# Antibody variants against a Phascolarctobacterium endonuclease domain-containing protein

Target sequence: MGFIEQNRDLLPYAKYLRKNMTKQEKHLWYDFLSKHRLKWYRQRIIGSYIVDFYCSKLKLVIEIDGGQHLQKNNLYCDNVRTLALQQEGIYVLRFMNSDIDYHFDYVCNEIEKNINERLEKCMDSISKKSPL

Starting antibody Fv: VH: QVQLVQSGAEVKKPGSSVKVSCKASGGSFSKHAIHWVRQAPGQGLEWMGGIIAQYGQTDYNQRFKGRVTITADESTSTAYMELSSLRSEDTAVYYCARGKFPYPFDSPLDYWGQGTLVTVSS VL: DIVMTQTPLSLSVTPGQPASISCRSSQSELDSDGPAFYHWYLQKPGQSPQLLIYFIENRFSGVPDRFSGSGSGTDFTLKISRVEAEDVGVYYCMQIIDNIITFGQGTKLEIK

Here is the predicted structure of the unmutated complex.
Amino acid sequence: MGFIEQNRDLLPYAKYLRKNMTKQEKHLWYDFLSKHRLKWYRQRIIGSYIVDFYCSKLKLVIEIDGGQHLQKNNLYCDNVRTLALQQEGIYVLRFMNSDIDYHFDYVCNEIEKNINERLEKCMDSISKKSPL
Amino acid sequence: QVQLVQSGAEVKKPGSSVKVSCKASGGSFSKHAIHWVRQAPGQGLEWMGGIIAQYGQTDYNQRFKGRVTITADESTSTAYMELSSLRSEDTAVYYCARGKFPYPFDSPLDYWGQGTLVTVSS
Amino acid sequence: DIVMTQTPLSLSVTPGQPASISCRSSQSELDSDGPAFYHWYLQKPGQSPQLLIYFIENRFSGVPDRFSGSGSGTDFTLKISRVEAEDVGVYYCMQIIDNIITFGQGTKLEIK
Repeated sequence: MGFIEQNRDLLPYAKYLRKNMTKQEKHLWYDFLSKHRLKWYRQRIIGSYIVDFYCSKLKLVIEIDGGQHLQKNNLYCDNVRTLALQQEGIYVLRFMNSDIDYHFDYVCNEIEKNINERLEKCMDSISKKSPL
Repeated sequence: QVQLVQSGAEVKKPGSSVKVSCKASGGSFSKHAIHWVRQAPGQGLEWMGGIIAQYGQTDYNQRFKGRVTITADESTSTAYMELSSLRSEDTAVYYCARGKFPYPFDSPLDYWGQGTLVTVSS
Repeated sequence: DIVMTQTPLSLSVTPGQPASISCRSSQSELDSDGPAFYHWYLQKPGQSPQLLIYFIENRFSGVPDRFSGSGSGTDFTLKISRVEAEDVGVYYCMQIIDNIITFGQGTKLEIK
């Protein structure tokens, strides 16, 4: 069972978030992800959740979390969301707003590192299916 | 249909506490938020806080600092708001309202209880 | 503290005429760590509040299409294209930012 059901009640939320991206989301999107060799989606509905950025080829989610948001009762909701995404085989890579604002080169390098690692795992899986 | 039914009106003395209940029916309960909003006579709406029952996650308006406690009981689909150290200015109608899963603290308040009048007088 | 300011505070409208209510937030998304969310409610006389418009411009189920919302930044407007007798009550805007809910002070709509 590999199908991820999209909750249509989330369409207004996704539309709103795409129109009202934060400063940090705009920075990562326009300065890196929108130009990237792999296809990325913004504010993508996956099951009952909306993720900030998603690469379907690698099942890789990137989330930008606000510091104040993470320090309050919303941490529990973020954990529930992460567990739900992991059940669908999705890996979640998280950055803080301050990472985007003050360490952008590190963010881009970390994303590329995770991309390369997941691409290598995909190639290894193909090799194991057809051993000589 | 989703319904939120609140406990009946109460008359309280200053310095006491009140606990208002909000029972949900006609839909799921545990994953949604139940928010509490009060309205003093002739006044506007004031948010007090909210809870997601399944996870016990709460958030409070800091203006009520330590006087408000919000709880929930999944087995009865009921949320509770307790306000302590009551003052005459706490005389108000207290509403419960629902924030829908999966973003219960970011959702609009789509269904509201009928309100509970709490009168604080000596 | 966040303040949501509604104008006007009171509005008297002849049936069939348009009405417009403005809402302004003292805090924008640029001043917070996350997005802000904006909604509109109507409280009819003797009733609980009811959701009208969510996320600035989306009508809730059952809300007539004479109601519309618009806005950007910190300034938002609710419009009624043709006011009917059933539209009387107090209108509230609401902001959610960083899990904090703030209501405007309300706008009373009356028929004259």

The site on this endonuclease domain-containing protein is mostly helical. At the start, the light chain meets target P12, Y16, L17 and K19. Heavy CDR-H3 reaches from target D9, L10 and Y13 to loop residue S48 and strand residues Y49 and I50. Heavy CDR-H2 meets another helical stretch at target N73, N74, Y76 and V80.

All structures and binding effects here are predicted, not measured. Antibody residues are labelled heavy or light and numbered sequentially along each chain. Each round modifies the baseline, the best design so far.

## Round 1: heavy T58Q

Heavy T58Q ranks about level with the start, which remains the baseline. Neither threonine nor the longer glutamine keeps a steady target contact from this CDR-H2 position.

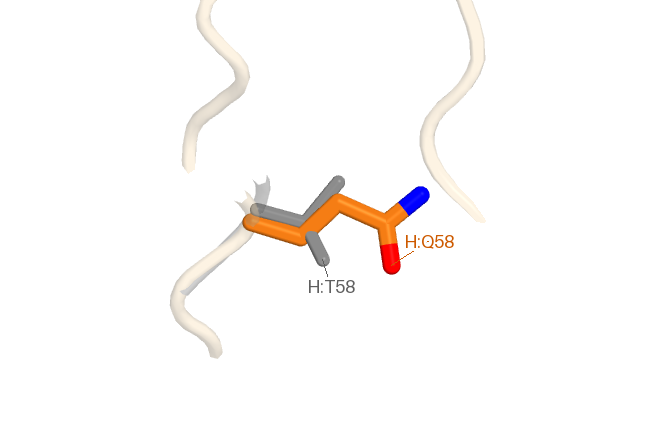
Heavy T58Q has no target residue near enough to draw; close-ups show old side chains in gray, new ones in orange and target residues in blue. In every panel, a dashed line is a polar contact in that particular model; only those that persist from model to model count as bonds in the text.

## Round 2: heavy P104Y

Heavy P104Y gives a predicted gain and joins the baseline. The CDR-H3 proline has no stable contact, whereas tyrosine rests against target Y13 and hydrogen-bonds to the target I50 backbone.

The pose also shifts. Heavy F101 picks up target L10 and Y13, heavy Y103 trades target Y13 for S48, heavy P102 leaves target L10, and heavy Y55 leaves target Y76. Linking helix and strand through one tyrosine plausibly helps, though the rearrangement may contribute.

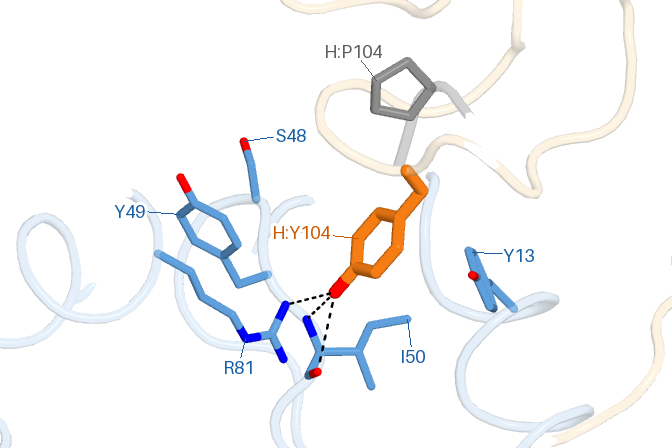
Heavy P104Y with target Y13, S48, Y49, I50 and R81.

## Round 3: heavy F101Y

Heavy F101Y ranks higher and is carried forward. The CDR-H3 ring keeps its packing with target L10 and Y13, and the residue now also meets target D9 and hydrogen-bonds to its backbone. The added hydroxyl likely supplies a polar anchor without disturbing the aromatic fit.

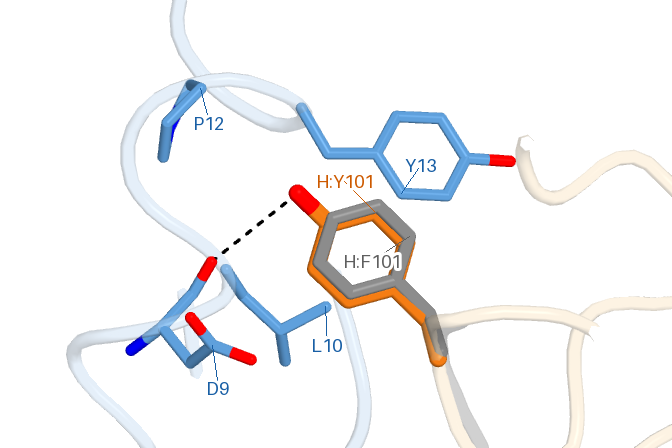
Heavy F101Y with target D9, L10, P12 and Y13.

## Round 4: heavy Y104E+D106S

Heavy Y104E+D106S is inferior by the score and is dropped. In the current baseline, heavy Y104 lies against target Y13 and Y49 and hydrogen-bonds to target R81 and the I50 backbone. Glutamate engages only target Y13, through packing and a hydrogen bond. Serine gives up heavy D106's hydrogen bond to that same residue. Losing the ring's reach to the strand may be costly, but this round cannot separate the substitutions.

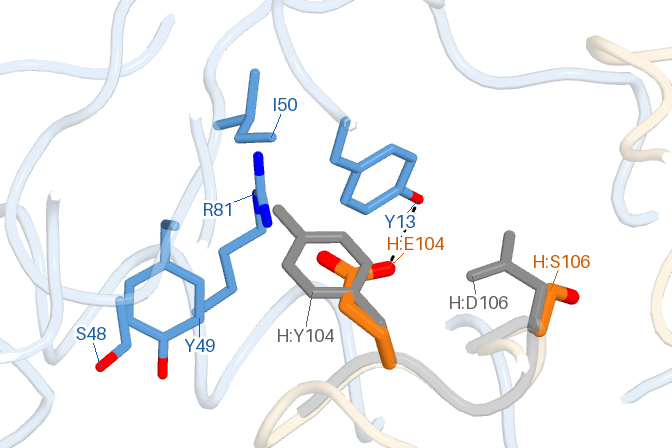
Heavy Y104E+D106S with target Y13, S48, Y49, I50 and R81.

## Round 5: light F55W

Light F55W brings a large predicted loss, so phenylalanine stays. Its ring sits in CDR-L2 against target P12, Y13 and Y16. The bulkier indole may not fit this helical face, but the variant cannot be placed reliably, leaving its contacts unknown.

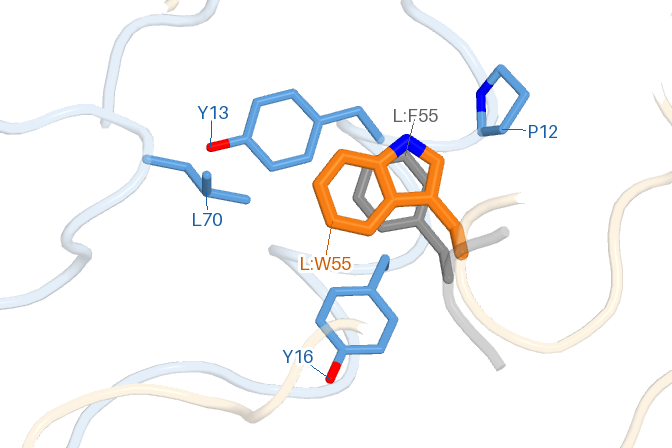
Light F55W with target P12, Y13, Y16 and L70.

## Round 6: heavy Q57L

Heavy Q57L leaves the ranking essentially unchanged and is not kept. By now this CDR-H2 glutamine leans on target C77, and leucine does the same. The contact appears not to need an amide.

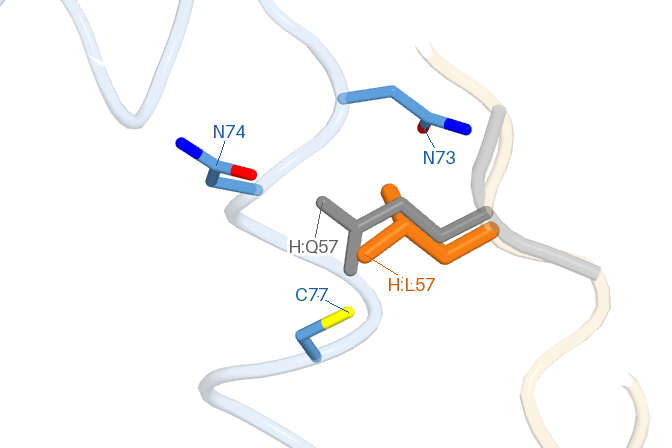
Heavy Q57L with target N73, N74 and C77.

## Round 7: light E29Q+D33N

Light E29Q+D33N is superior by the score and becomes the baseline. Both substitutions turn CDR-L1 acids into neutral amides. Light E29 only grazes target N20, while glutamine packs against it and hydrogen-bonds to the backbone of target N20 and M21. Light N33 exchanges aspartate's hydrogen bond to the target G67 backbone for packing there, keeping the contact with target G66 and its own backbone hydrogen bond to target N97.

Unlike carboxylates, amides can donate hydrogen bonds, and they cost less to bury. Either property could help, and neither substitution can be credited alone.

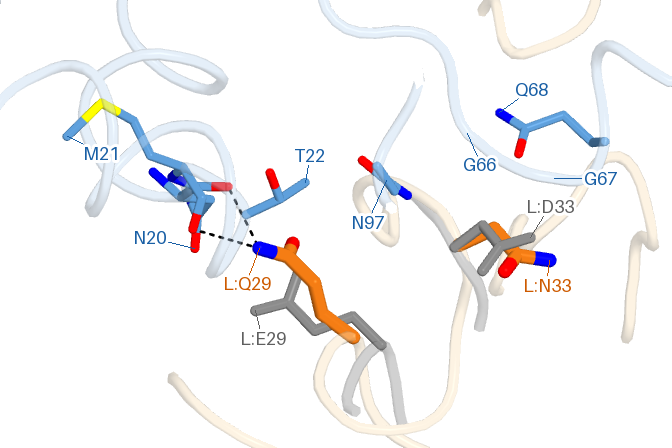
Light E29Q+D33N with target N20, M21, G66, G67 and N97.

## Round 8: heavy G56H

Heavy G56H roughly ties with the baseline, which stands. The CDR-H2 backbone hydrogen bond to target N73 persists. Histidine adds packing with target Y76, but heavy Y55 loses its own contact there and heavy Q57 leaves target C77, so the changes may cancel.

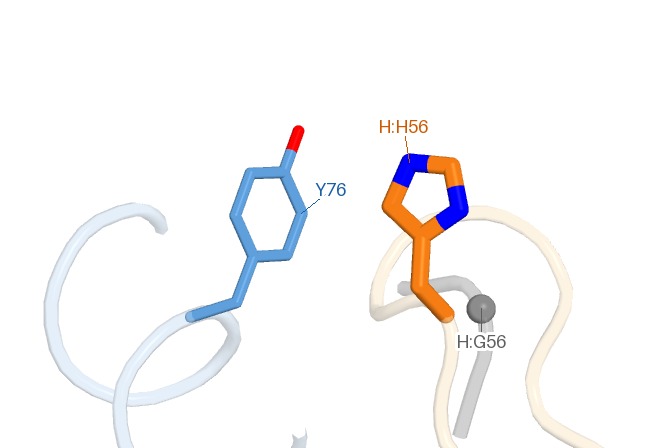
Heavy G56H with target Y76.

## Round 9: heavy Y55L

Heavy Y55L yields no clear predicted gain or loss and is set aside. The CDR-H2 tyrosine covers target Y76, C77 and V80, while leucine retains C77 and V80. An aliphatic side chain seems sufficient on this patch.

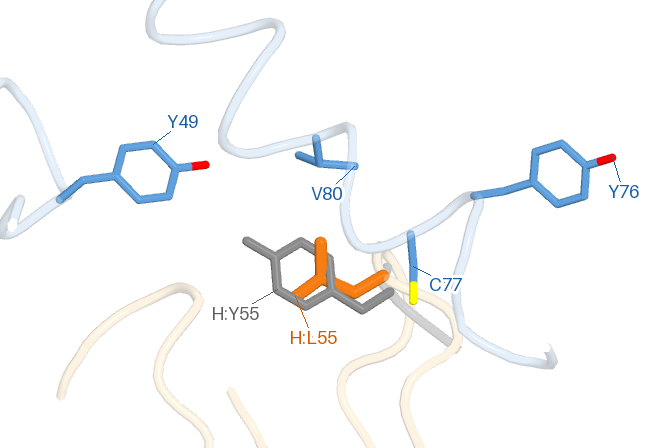
Heavy Y55L with target Y49, Y76, C77 and V80.

## Round 10: heavy Y101S

Heavy Y101S ranks far lower and is discarded. Tyrosine lies against target D9, L10 and Y13 and hydrogen-bonds to the D9 backbone. Serine keeps a hydroxyl but lacks the ring's surface and reach, a likely cause, although the variant has no dependable pose to confirm it.

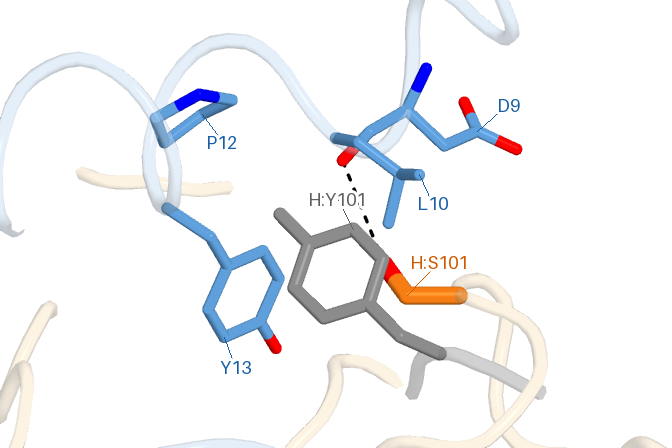
Heavy Y101S with target D9, L10, P12 and Y13.

## Round 11: heavy G56K + light Y54R

Heavy G56K + light Y54R produces a predicted loss, and the baseline holds. Heavy K56 keeps the backbone hydrogen bond to target N73, and light R54, in the framework, still touches target P12. Heavy Y55 loses target Y76, but that also happens without penalty in rounds 8 and 9. The contacts therefore explain little, and added positive charge is only a possible cause.

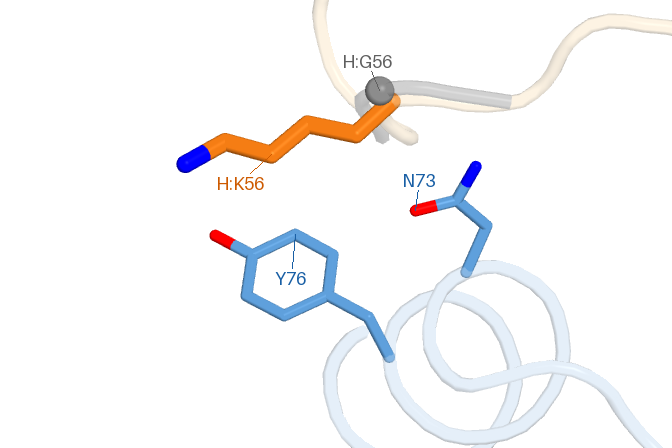
Heavy G56K with target N73 and Y76.

## Round 12: light F55Y

Light F55Y is far inferior by the score and is not adopted. Both rings meet target P12, Y13 and Y16, so the contacts do not account for the drop. Together with round 5, this suggests a snug site intolerant of extra bulk or polarity.

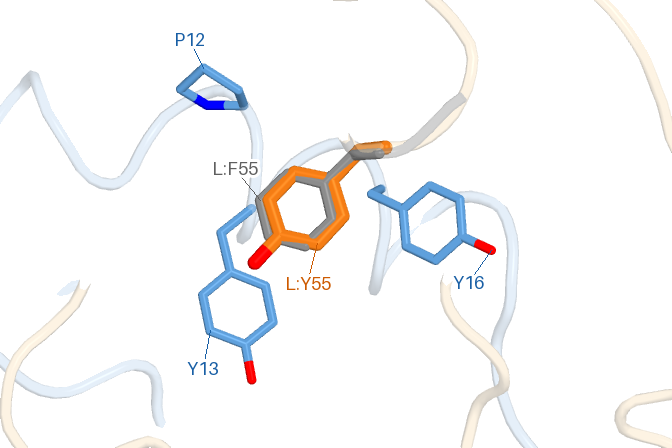
Light F55Y with target P12, Y13 and Y16.

## Round 13: heavy Y101F + light G34F

Heavy Y101F + light G34F ranks much lower, and neither is retained. Heavy F101 keeps target L10 and Y13 but loses D9. In CDR-L1, light G34 just brushes target T22, whereas phenylalanine packs against target G66. Light N33 gains a hydrogen bond to target Q24, while heavy Y104 loses target Y49 and light Y54 loses target P12.

Reversing round 3 probably explains part of the loss. Replacing a flexible glycine may add to it, but that substitution is not isolated.

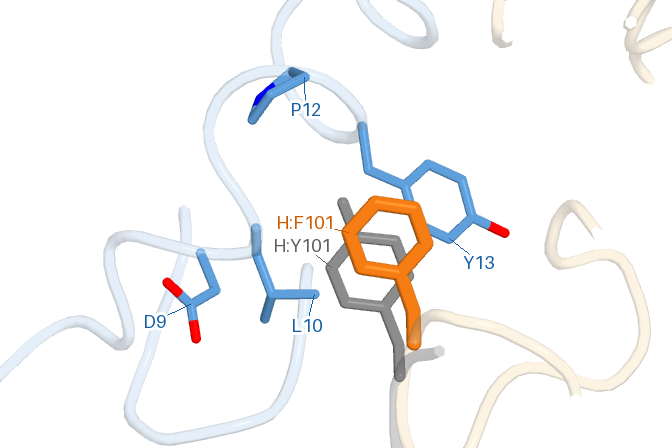
Heavy Y101F with target D9, L10, P12 and Y13.

## Round 14: light Y54F

Light Y54F is comparable by the score, so tyrosine stays. Either framework ring rests on target P12, suggesting that the hydroxyl is dispensable.

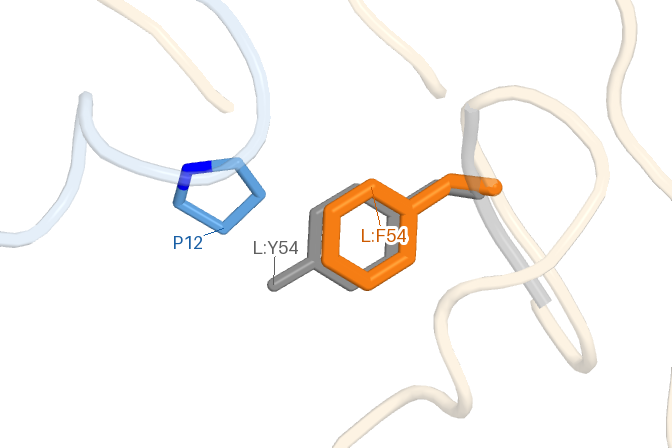
Light Y54F with target P12.

## Round 15: heavy D106S

Heavy D106S ranks about the same and is not carried forward. Its CDR-H3 hydrogen bond to target Y13 fades to a marginal contact at no evident cost. This points to heavy Y104E as the main liability in round 4, although the baseline has since changed.

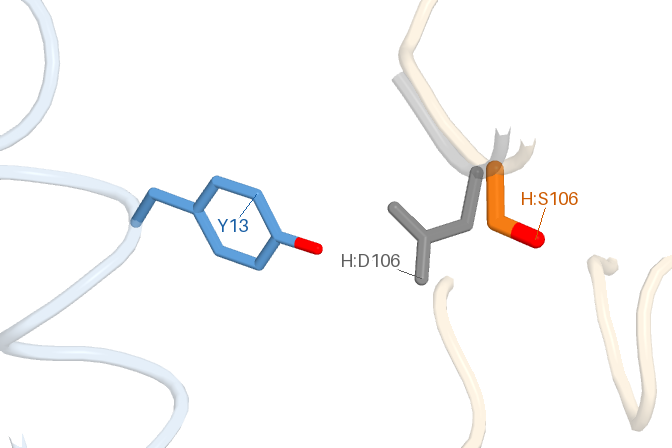
Heavy D106S with target Y13.

## Round 16: light N99L

With light N99L, the ranking hardly moves and the baseline stays. The CDR-L3 asparagine skims target N74, while leucine settles against target Q68. A new contact need not bring a predicted gain.

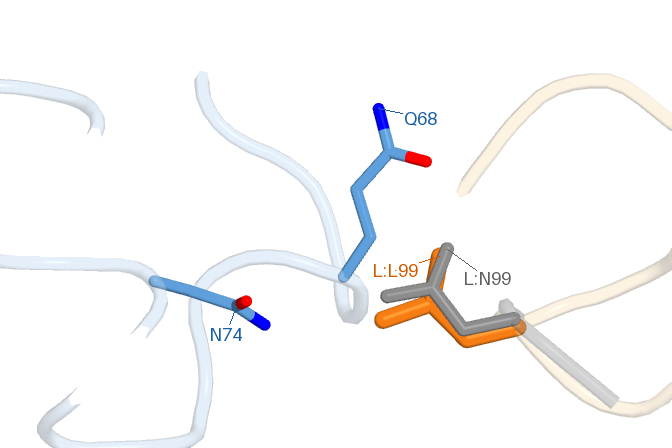
Light N99L with target Q68 and N74.

## The best design

The best design carries heavy F101Y+P104Y and light E29Q+D33N. It ranks far higher than the start, and its interface is predicted with moderate confidence.

Final sequence: VH: QVQLVQSGAEVKKPGSSVKVSCKASGGSFSKHAIHWVRQAPGQGLEWMGGIIAQYGQTDYNQRFKGRVTITADESTSTAYMELSSLRSEDTAVYYCARGKYPYYFDSPLDYWGQGTLVTVSS VL: DIVMTQTPLSLSVTPGQPASISCRSSQSQLDSNGPAFYHWYLQKPGQSPQLLIYFIENRFSGVPDRFSGSGSGTDFTLKISRVEAEDVGVYYCMQIIDNIITFGQGTKLEIK

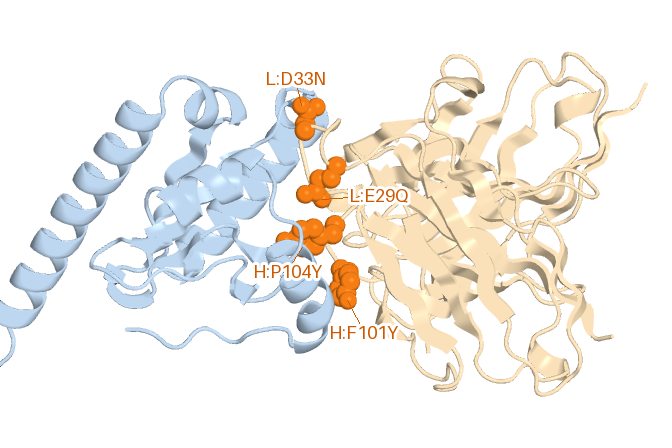
The final complex, with the target pale blue, the antibody pale orange and side chains that differ from the start as orange spheres.

## What this target wants

The predictions favor aromatic side chains around target Y13, each matched to its surroundings. Tyrosine suits heavy 101 and 104, where it combines packing with hydrogen bonds to the backbone of target D9 and I50, respectively. Light 55 favors phenylalanine against target P12, Y13 and Y16. Beside the target's loops, amides at light 29 and 33 are preferred, as a pair, over acids. Light F37's packing and light E57's salt bridge to target K19 persist but are untested.

Heavy 55 to 58 and 106, and light 54 and 99, tolerate the single substitutions tried. The predictions argue against enlarging light F55, shrinking heavy Y101 and, probably, placing glutamate at heavy 104. They also disfavor basic residues at heavy 56 and light 54 together, and light G34F combined with loss of the heavy Y101 hydroxyl.